Scientist: A methionine on a helix sits in the middle of this site, on an AraC family transcriptional regulator from Eubacteriales. The binder is a nanobody.

The target sequence: MEIVDVKRENCPAARLIGKSYAQGPDWGQWWSNGWFGKLEALRSLEFNGDAYIGAVHIVDGAPEYWIGRLFPAGTRAPEGFGYVDIEPQEYAVCYLRDREGSDGFYTMDTHNMCLNELSLRGYKRREDSWCLERYNCPRFTTPDENGDIILDYAIAIEK

The starting nanobody: EVQLVESGGGLVQPGGSLTLSCAASGFTSEIFQAAWYRQAPGKKRELVAMVDHGGSTIYMDSVKGRFTISRDNAKNSVYLQMNSLRAEDTAVYYCAAAETGFSFWAYTYWGQGTLVTVSS

Here is the predicted structure of the unmutated complex.
């Protein structure tokens, strides 16, 4: 596991449309029910691109996890989906490289490695705000010549 | 049957220290991750600190620098060292754990809680 790049990226006011999870995400449910296809029919934000989003923020002192995609503010959620609105937000996006199938993408060690990198660069994480797993195509979905993929790990930062 | 049993709660003066313990049993594999939550009277349960299998930790800002979470994998135990205690730390403290999961933010099993009272 290594950070191969860090970029500051702005996201305008957004609507995250999907499903929220109090006890952990169920990605298998999304595939078996075809829910990604329903959201792909809607025009997403440039920040989202063609990615799927796993996202967490703190609500009333506890984490709330979402699976979904990012849309322009005011986008109507299709039947069966919820949403949360996100204010305009700057992110420090850590580009994480590891072997396809590695569990290392999803560990506290990797999260803390990213926070340390942000601190070294002088970025300040926005308290209790969003961390996004941006599952981009093709860098996450297509391994390179070494069998490696890239996960975009976006951390909300203070201006 | 999976069980988490907290201990170490009690009455302590402001500025004091306490160590909470959580003994885990009945898991078919090692605890993948563990956390302490707390619930003050009239408030929702809030996250305090988390630790993964390898010993990496995440702290909420309200306790960072004052509390230390740790684990002993050989004993299947999780600890919370609480220093510089304040009245606002008064709560029932809950141990939480997960055996498997794709997110380190999610917990399946919960203990019954141990009361910490910080009062003069």
């Amino acid at each position: 596991m290594e950070i191969v790049d860090v970029k500051r990226e702005n996201c305008p006011a957004a609507r995250l449309i999907g499903k929220s999870y109090a006890q952990g995400p169920d990605w298998g449910q999304w595939w078996s029910n075809g829910w990604f296809g329903k959201l792909e029919a809607l025009r997403s934000l440039e920040f989202n691109g063609d990615a799927y989003i796993g996202a967490v923020h703190i609500v009333d002192g506890a984490p709330e996890y979402w699976i979904g995609r990012l849309f322009p503010a005011g986008t109507r959620a299709p039947e069966g989906f919820g949403y949360v609105d996100i204010e305009p937000q700057e992110y420090a996006v850590c580009y994480l490289r590891d072997r396809e199938g590695s569990d290392g993408f999803y560990t506290m060690d990797t999260h803390n490695m990213c926070l340390n990198e942000l601190s070294l660069r002088g970025y300040k994480r926005r308290e209790d705000s969003w961390c996004l797993e941006r599952y981009n195509c093709p860098r996450f979905t297509t391994p390179d010549e070494n069998g490696d993929i890239i996960l975009d790990y976006a951390i909300a930062i203070e201006k | 049957e999976v069980q988490l049993v907290e201990s170490g709660g009690g009455l302590v003066q402001p500025g004091g220290s306490l160590t909470l313990s959580c003994a885990a049993s009945g898991f078919t594999s090692e605890i993948f991750q563990a956390a302490w939550y707390r619930q003050a009277p009239g408030k929702k349960r809030e996250l305090v600190a988390m630790v993964d299998h390898g010993g990496s930790t995440i702290y909420m800002d309200s306790v960072k620098g004052r509390f230390t979470i740790s684990r002993d994998n050989a004993k299947n135990s999780v600890y919370l060292q609480m220093n510089s205690l304040r009245a606002e730390d008064t709560a029932v403290y809950y141990c939480a754990a997960a055996e498997t999961g794709f997110s380190f933010w999610a917990y399946t099993y919960w203990g019954q809680g141990t009361l910490v009272t910080v009062s003069s």

How do they meet?

Colleague: All the structures and outcomes here are computed predictions, with no experiment behind them. Numbering runs sequentially along each chain, without an antibody scheme. That methionine, target Met108, is surrounded by binder Met50, Asp52, Ser56 and Ile58 from CDR2 and Phe104 from CDR3. The nanobody's framework lies against target Asp60, Gly61 and Pro63. Each step is compared with the reference, the best design so far.

Scientist: What happens with V51N and S56M, both in CDR2?

Colleague: Predicted affinity falls sharply. Binder Val51 only grazes target Met108, while Ser56 rests against Met108 and Asp109 and hydrogen bonds to the latter. Methionine lacks serine's hydroxyl, and asparagine may disturb the fold, but the variant has no reliable bound structure and the two effects cannot be separated.

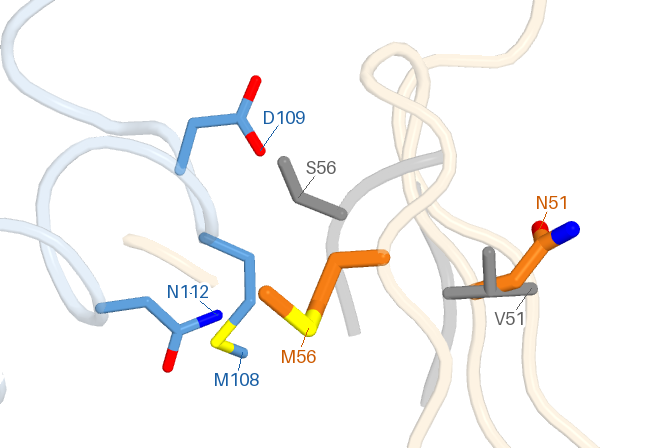
S56M and V51N near target Met108, Asp109 and Asn112, with old side chains gray, new ones orange and target residues blue. Only one of the repeated predictions is pictured each time, with dashes for its possible hydrogen bonds; the text follows the consensus of the predictions, so the two can differ.

Scientist: And F104I, in CDR3?

Colleague: It is predicted to strengthen binding, and this variant becomes the reference. Isoleucine touches the same target residues as phenylalanine: Thr107, Met108 and His111. A compact, branched side chain may fit there more comfortably than a ring, though the contacts alone do not explain the gain.

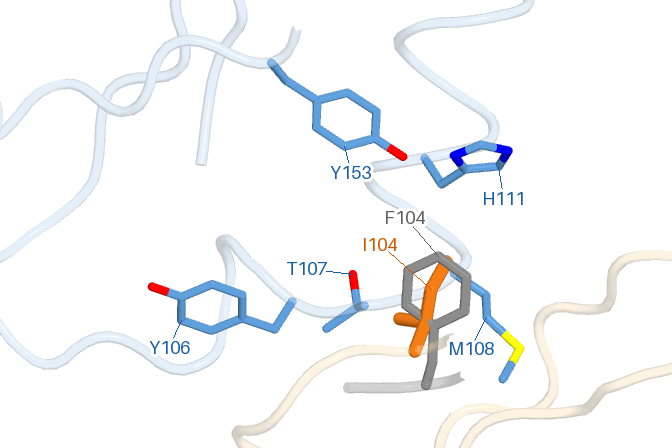
F104I beside target Thr107, Met108 and His111.

Scientist: What about S29F in CDR1 with A106R in CDR3?

Colleague: Together they are predicted to weaken binding greatly. Binder Ser29 has no lasting contact with the target, whereas Ala106 sits against Gly24 in a target loop. Both replacements add bulk, but the variant cannot be placed with confidence, leaving the cause open.

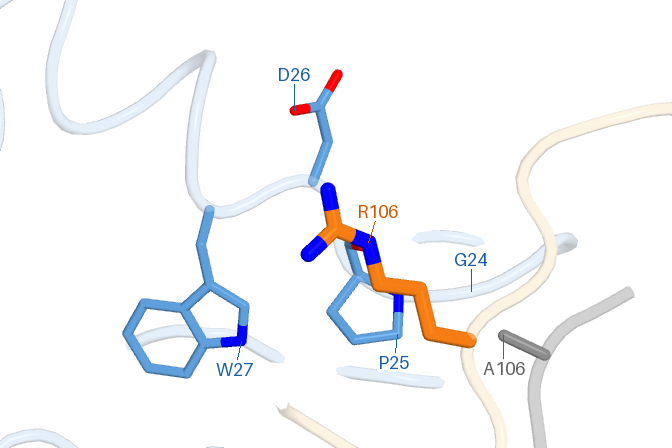
A106R with target Gly24, Pro25, Asp26 and Trp27.

Scientist: How does A106R fare alone?

Colleague: Predicted affinity again falls steeply, so this substitution is damaging even without S29F. Alanine's contact with target Gly24 gives way to an uncertain binding arrangement. A long, positively charged side chain seems poorly accommodated in this version of CDR3.

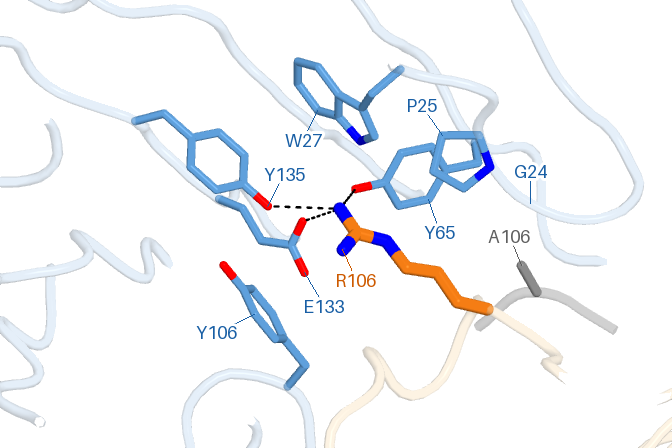
A106R amid target Gly24, Pro25, Trp27, Tyr65 and Glu133.

Scientist: The next step is I58L, in CDR2. What does it do?

Colleague: It is predicted to weaken binding severely. Binder Ile58 nestles against Met108 and His111 on the target helix, and with leucine no dependable complex emerges. The two side chains are alike in size and hydrophobicity, so the position of the branch probably matters.

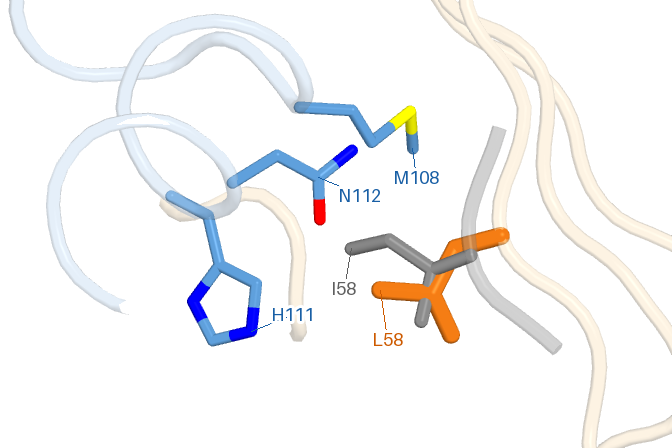
I58L next to target Met108, His111 and Asn112.

Scientist: Suppose CDR3 takes I104L and Y107D.

Colleague: There is a large fall in predicted affinity. Binder Ile104 contacts target Thr107, Met108 and His111, and binder Tyr107 brushes target Gln23 and Met108. The new contacts are unresolved. Leucine shifts a branch and aspartate puts a charge where a ring was, and either could be responsible.

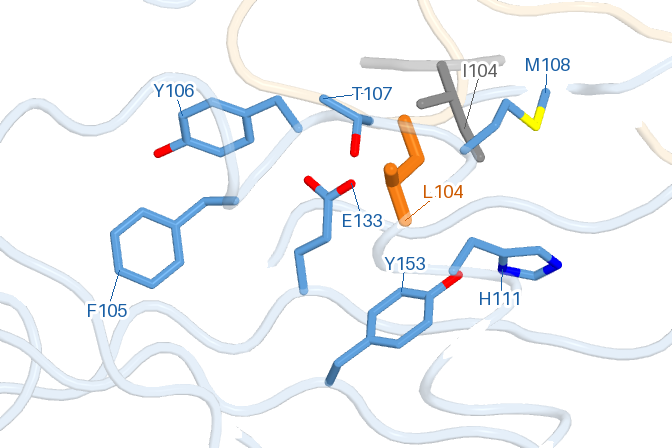
I104L among target Tyr106, Thr107, Met108 and His111.

Scientist: What does I58F give?

Colleague: Predicted affinity falls a long way. Isoleucine's packing against target Met108 and His111 has no trustworthy counterpart in the variant. The ring may be too bulky, but alongside the leucine result, this suggests a need for isoleucine's particular shape.

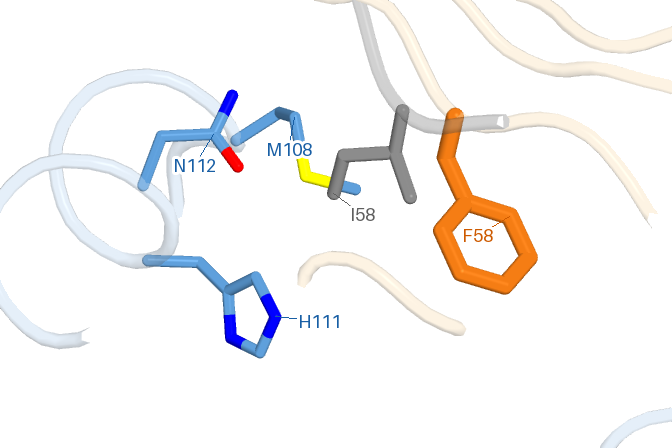
I58F with target Met108, His111 and Asn112.

Scientist: And Y107H, in CDR3?

Colleague: That substitution is predicted to weaken binding markedly. Tyrosine lightly touches target Gln23 and Met108, while histidine skims Gln23 and Gly24. Elsewhere, binder Phe102 gains a contact with target Trp27. These modest shifts do not account for so large a loss; perhaps tyrosine helps hold CDR3 in shape.

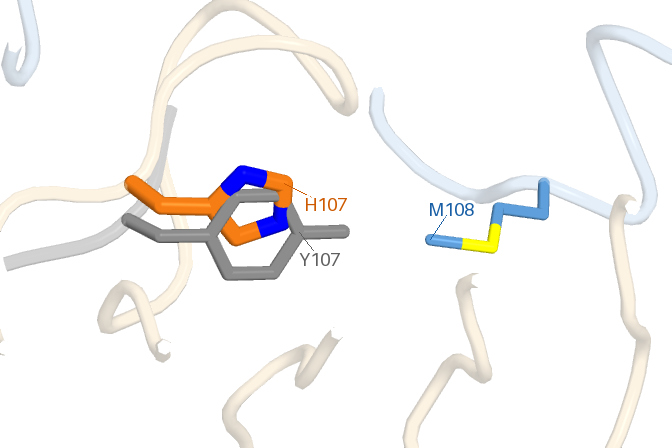
Y107H near target Met108.

Scientist: How about D52Y with I58P, in CDR2?

Colleague: Predicted affinity falls heavily. Binder Asp52 lies against target Met108 and hydrogen bonds to its backbone, while Ile58 covers Met108 and His111. The variant finds no convincing position. Tyrosine may be too large to preserve that bond, and proline could distort the binder's backbone, but neither effect is isolated.

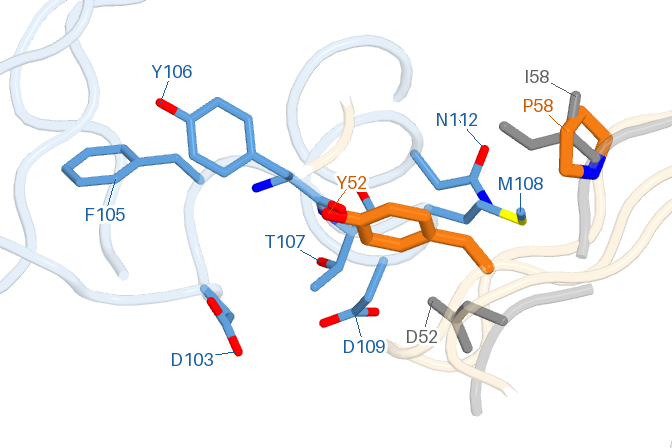
D52Y and I58P, overlaid on the earlier design's pose, near target Thr107, Met108, Asp109 and Asn112.

Scientist: What comes of Y107F?

Colleague: It is predicted to weaken binding substantially. Only a hydroxyl is removed, yet the bound arrangement becomes uncertain. Tyrosine's faint contacts with target Gln23 and Met108 offer little explanation. Taken with histidine, the result suggests that this position needs both the ring and its hydroxyl.

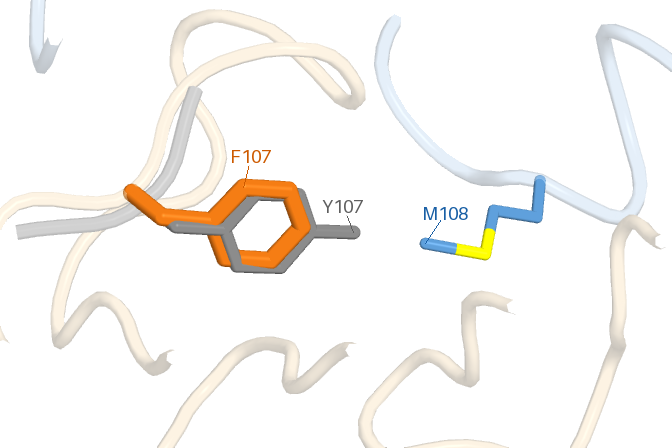
Y107F alongside target Met108.

Scientist: And the CDR2 pair M50F and I58H?

Colleague: Predicted affinity falls far below that of the reference. Both original residues press on target Met108, and Ile58 also meets His111. Rigid rings may fit poorly around that methionine, though there is no reliable complex to show it, and M50F cannot be judged separately.

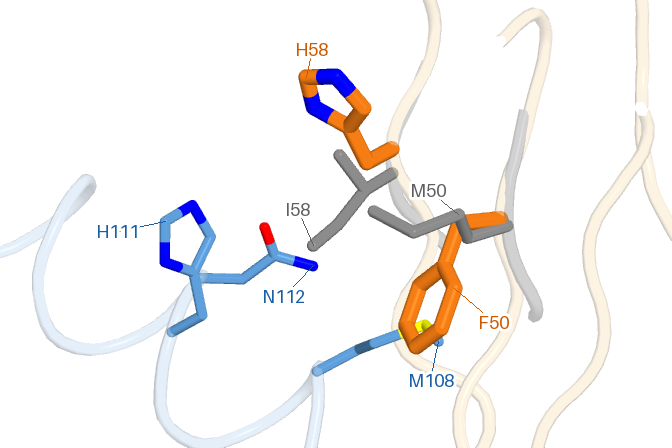
M50F and I58H, superimposed on the earlier design's pose, with target Met108, His111 and Asn112.

Scientist: What if I58L is combined with W105P in CDR3?

Colleague: The combination is predicted to weaken binding drastically. Binder Trp105 spans target Val56, Pro63 and His111, the last shared with binder Ile58. Proline offers much less surface, and the variant's placement is unclear. Since I58L is already costly alone, proline's share of the loss is unknown.

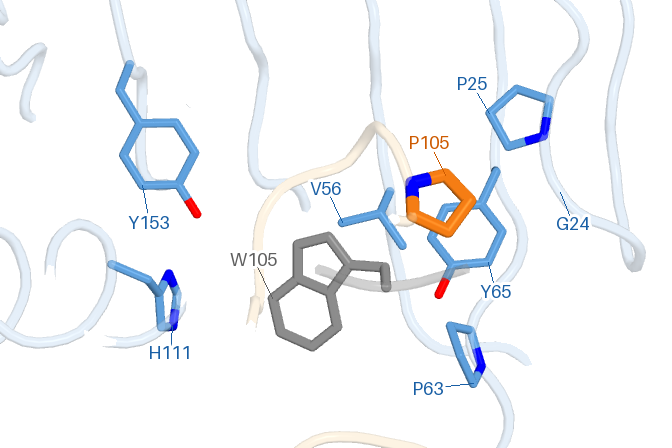
W105P facing target Val56, Pro63, Tyr65 and His111.

Scientist: How do A106R and T108D fare together in CDR3?

Colleague: Predicted affinity rises, and both substitutions join F104I in the reference. Binder Arg106 keeps alanine's contact with target Gly24 and adds a hydrogen bond to the backbone of Pro25. Target Tyr65 now meets binder Trp105 in place of Ser103. Binder Thr108 grazes target Gln23, whereas Asp108 has no persistent target contact.

Arginine alone does badly against the same reference, so T108D makes the difference, apparently indirectly. Its negative charge might balance or orient the arginine. Whether it would help on its own is unknown.

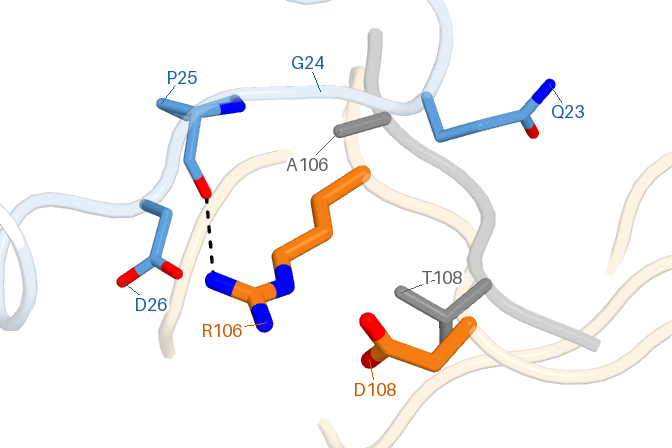
A106R and T108D by target Gln23, Gly24, Pro25 and Asp26.

Scientist: What about F102T, also in CDR3?

Colleague: It is predicted to strengthen binding and is carried into the reference. Phenylalanine and threonine both make only glancing contact with target Tyr106, so the contacts leave the gain unexplained. A smaller, polar residue may suit a position where the ring finds little to pack against.

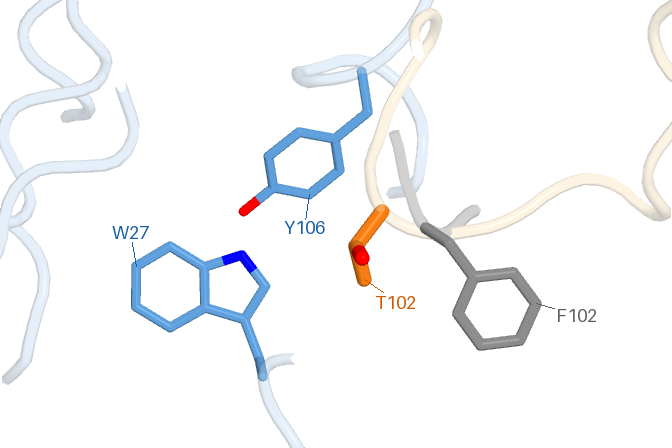
F102T near target Trp27 and Tyr106.

Scientist: And D52I in CDR2 with I104S in CDR3?

Colleague: Predicted affinity falls sharply, so the reference stands. Isoleucine's side chain cannot reproduce binder Asp52's hydrogen bond to the target Met108 backbone, and serine offers less surface than Ile104 to target Thr107, Met108 and His111. Either loss could explain why no credible complex appears.

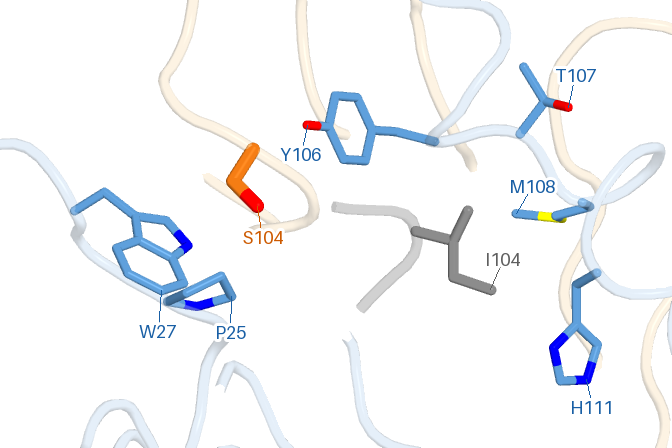
I104S, placed on the earlier design's pose, with target Thr107, Met108 and His111.

Scientist: Which design ranks highest overall?

Colleague: The one carrying F102T, F104I, A106R and T108D. Its predicted affinity is far above that of the start, and its interface is modelled with confidence.

Its sequence: EVQLVESGGGLVQPGGSLTLSCAASGFTSEIFQAAWYRQAPGKKRELVAMVDHGGSTIYMDSVKGRFTISRDNAKNSVYLQMNSLRAEDTAVYYCAAAETGTSIWRYDYWGQGTLVTVSS

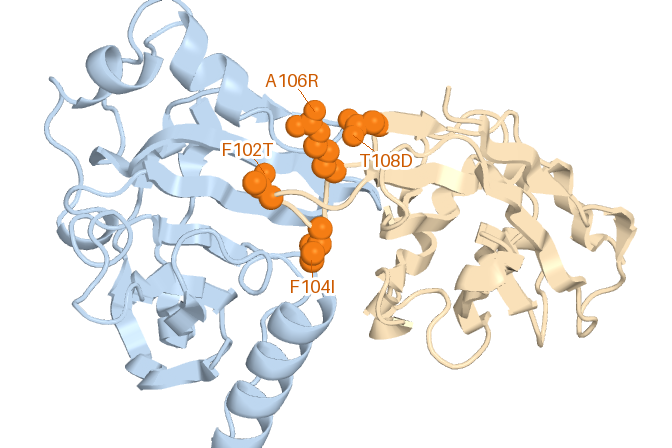
The whole final complex, with the target pale blue, the binder pale orange and side chains that differ from the start as orange spheres.

Scientist: So what does this target want from a binder?

Colleague: The predictions favor a close fit around target Met108 and His111. On the binder, that means isoleucines at 58 and 104, Met50 and Ser56 against the methionine, and Asp52 hydrogen bonded to its backbone. The backbone of binder Thr57 adds a bond to target Asn112.

Beside the helix, binder Trp105 covers target Val56, Pro63 and Tyr65. In the framework, Lys44 forms a salt bridge with target Asp60, and Leu47 pairs backbones with target Gly61. Along the target loop from Gln23 to Pro25, the predictions favor binder Arg106 accompanied by Asp108, and Tyr107, whose backbone bonds to that of target Gln23. At binder position 102, threonine is preferred to phenylalanine.

They argue against leucine or phenylalanine at binder position 58, histidine or phenylalanine at 107, and Arg106 without its acidic neighbor. Even a conservative substitution, or one with little target contact, can carry a large predicted cost.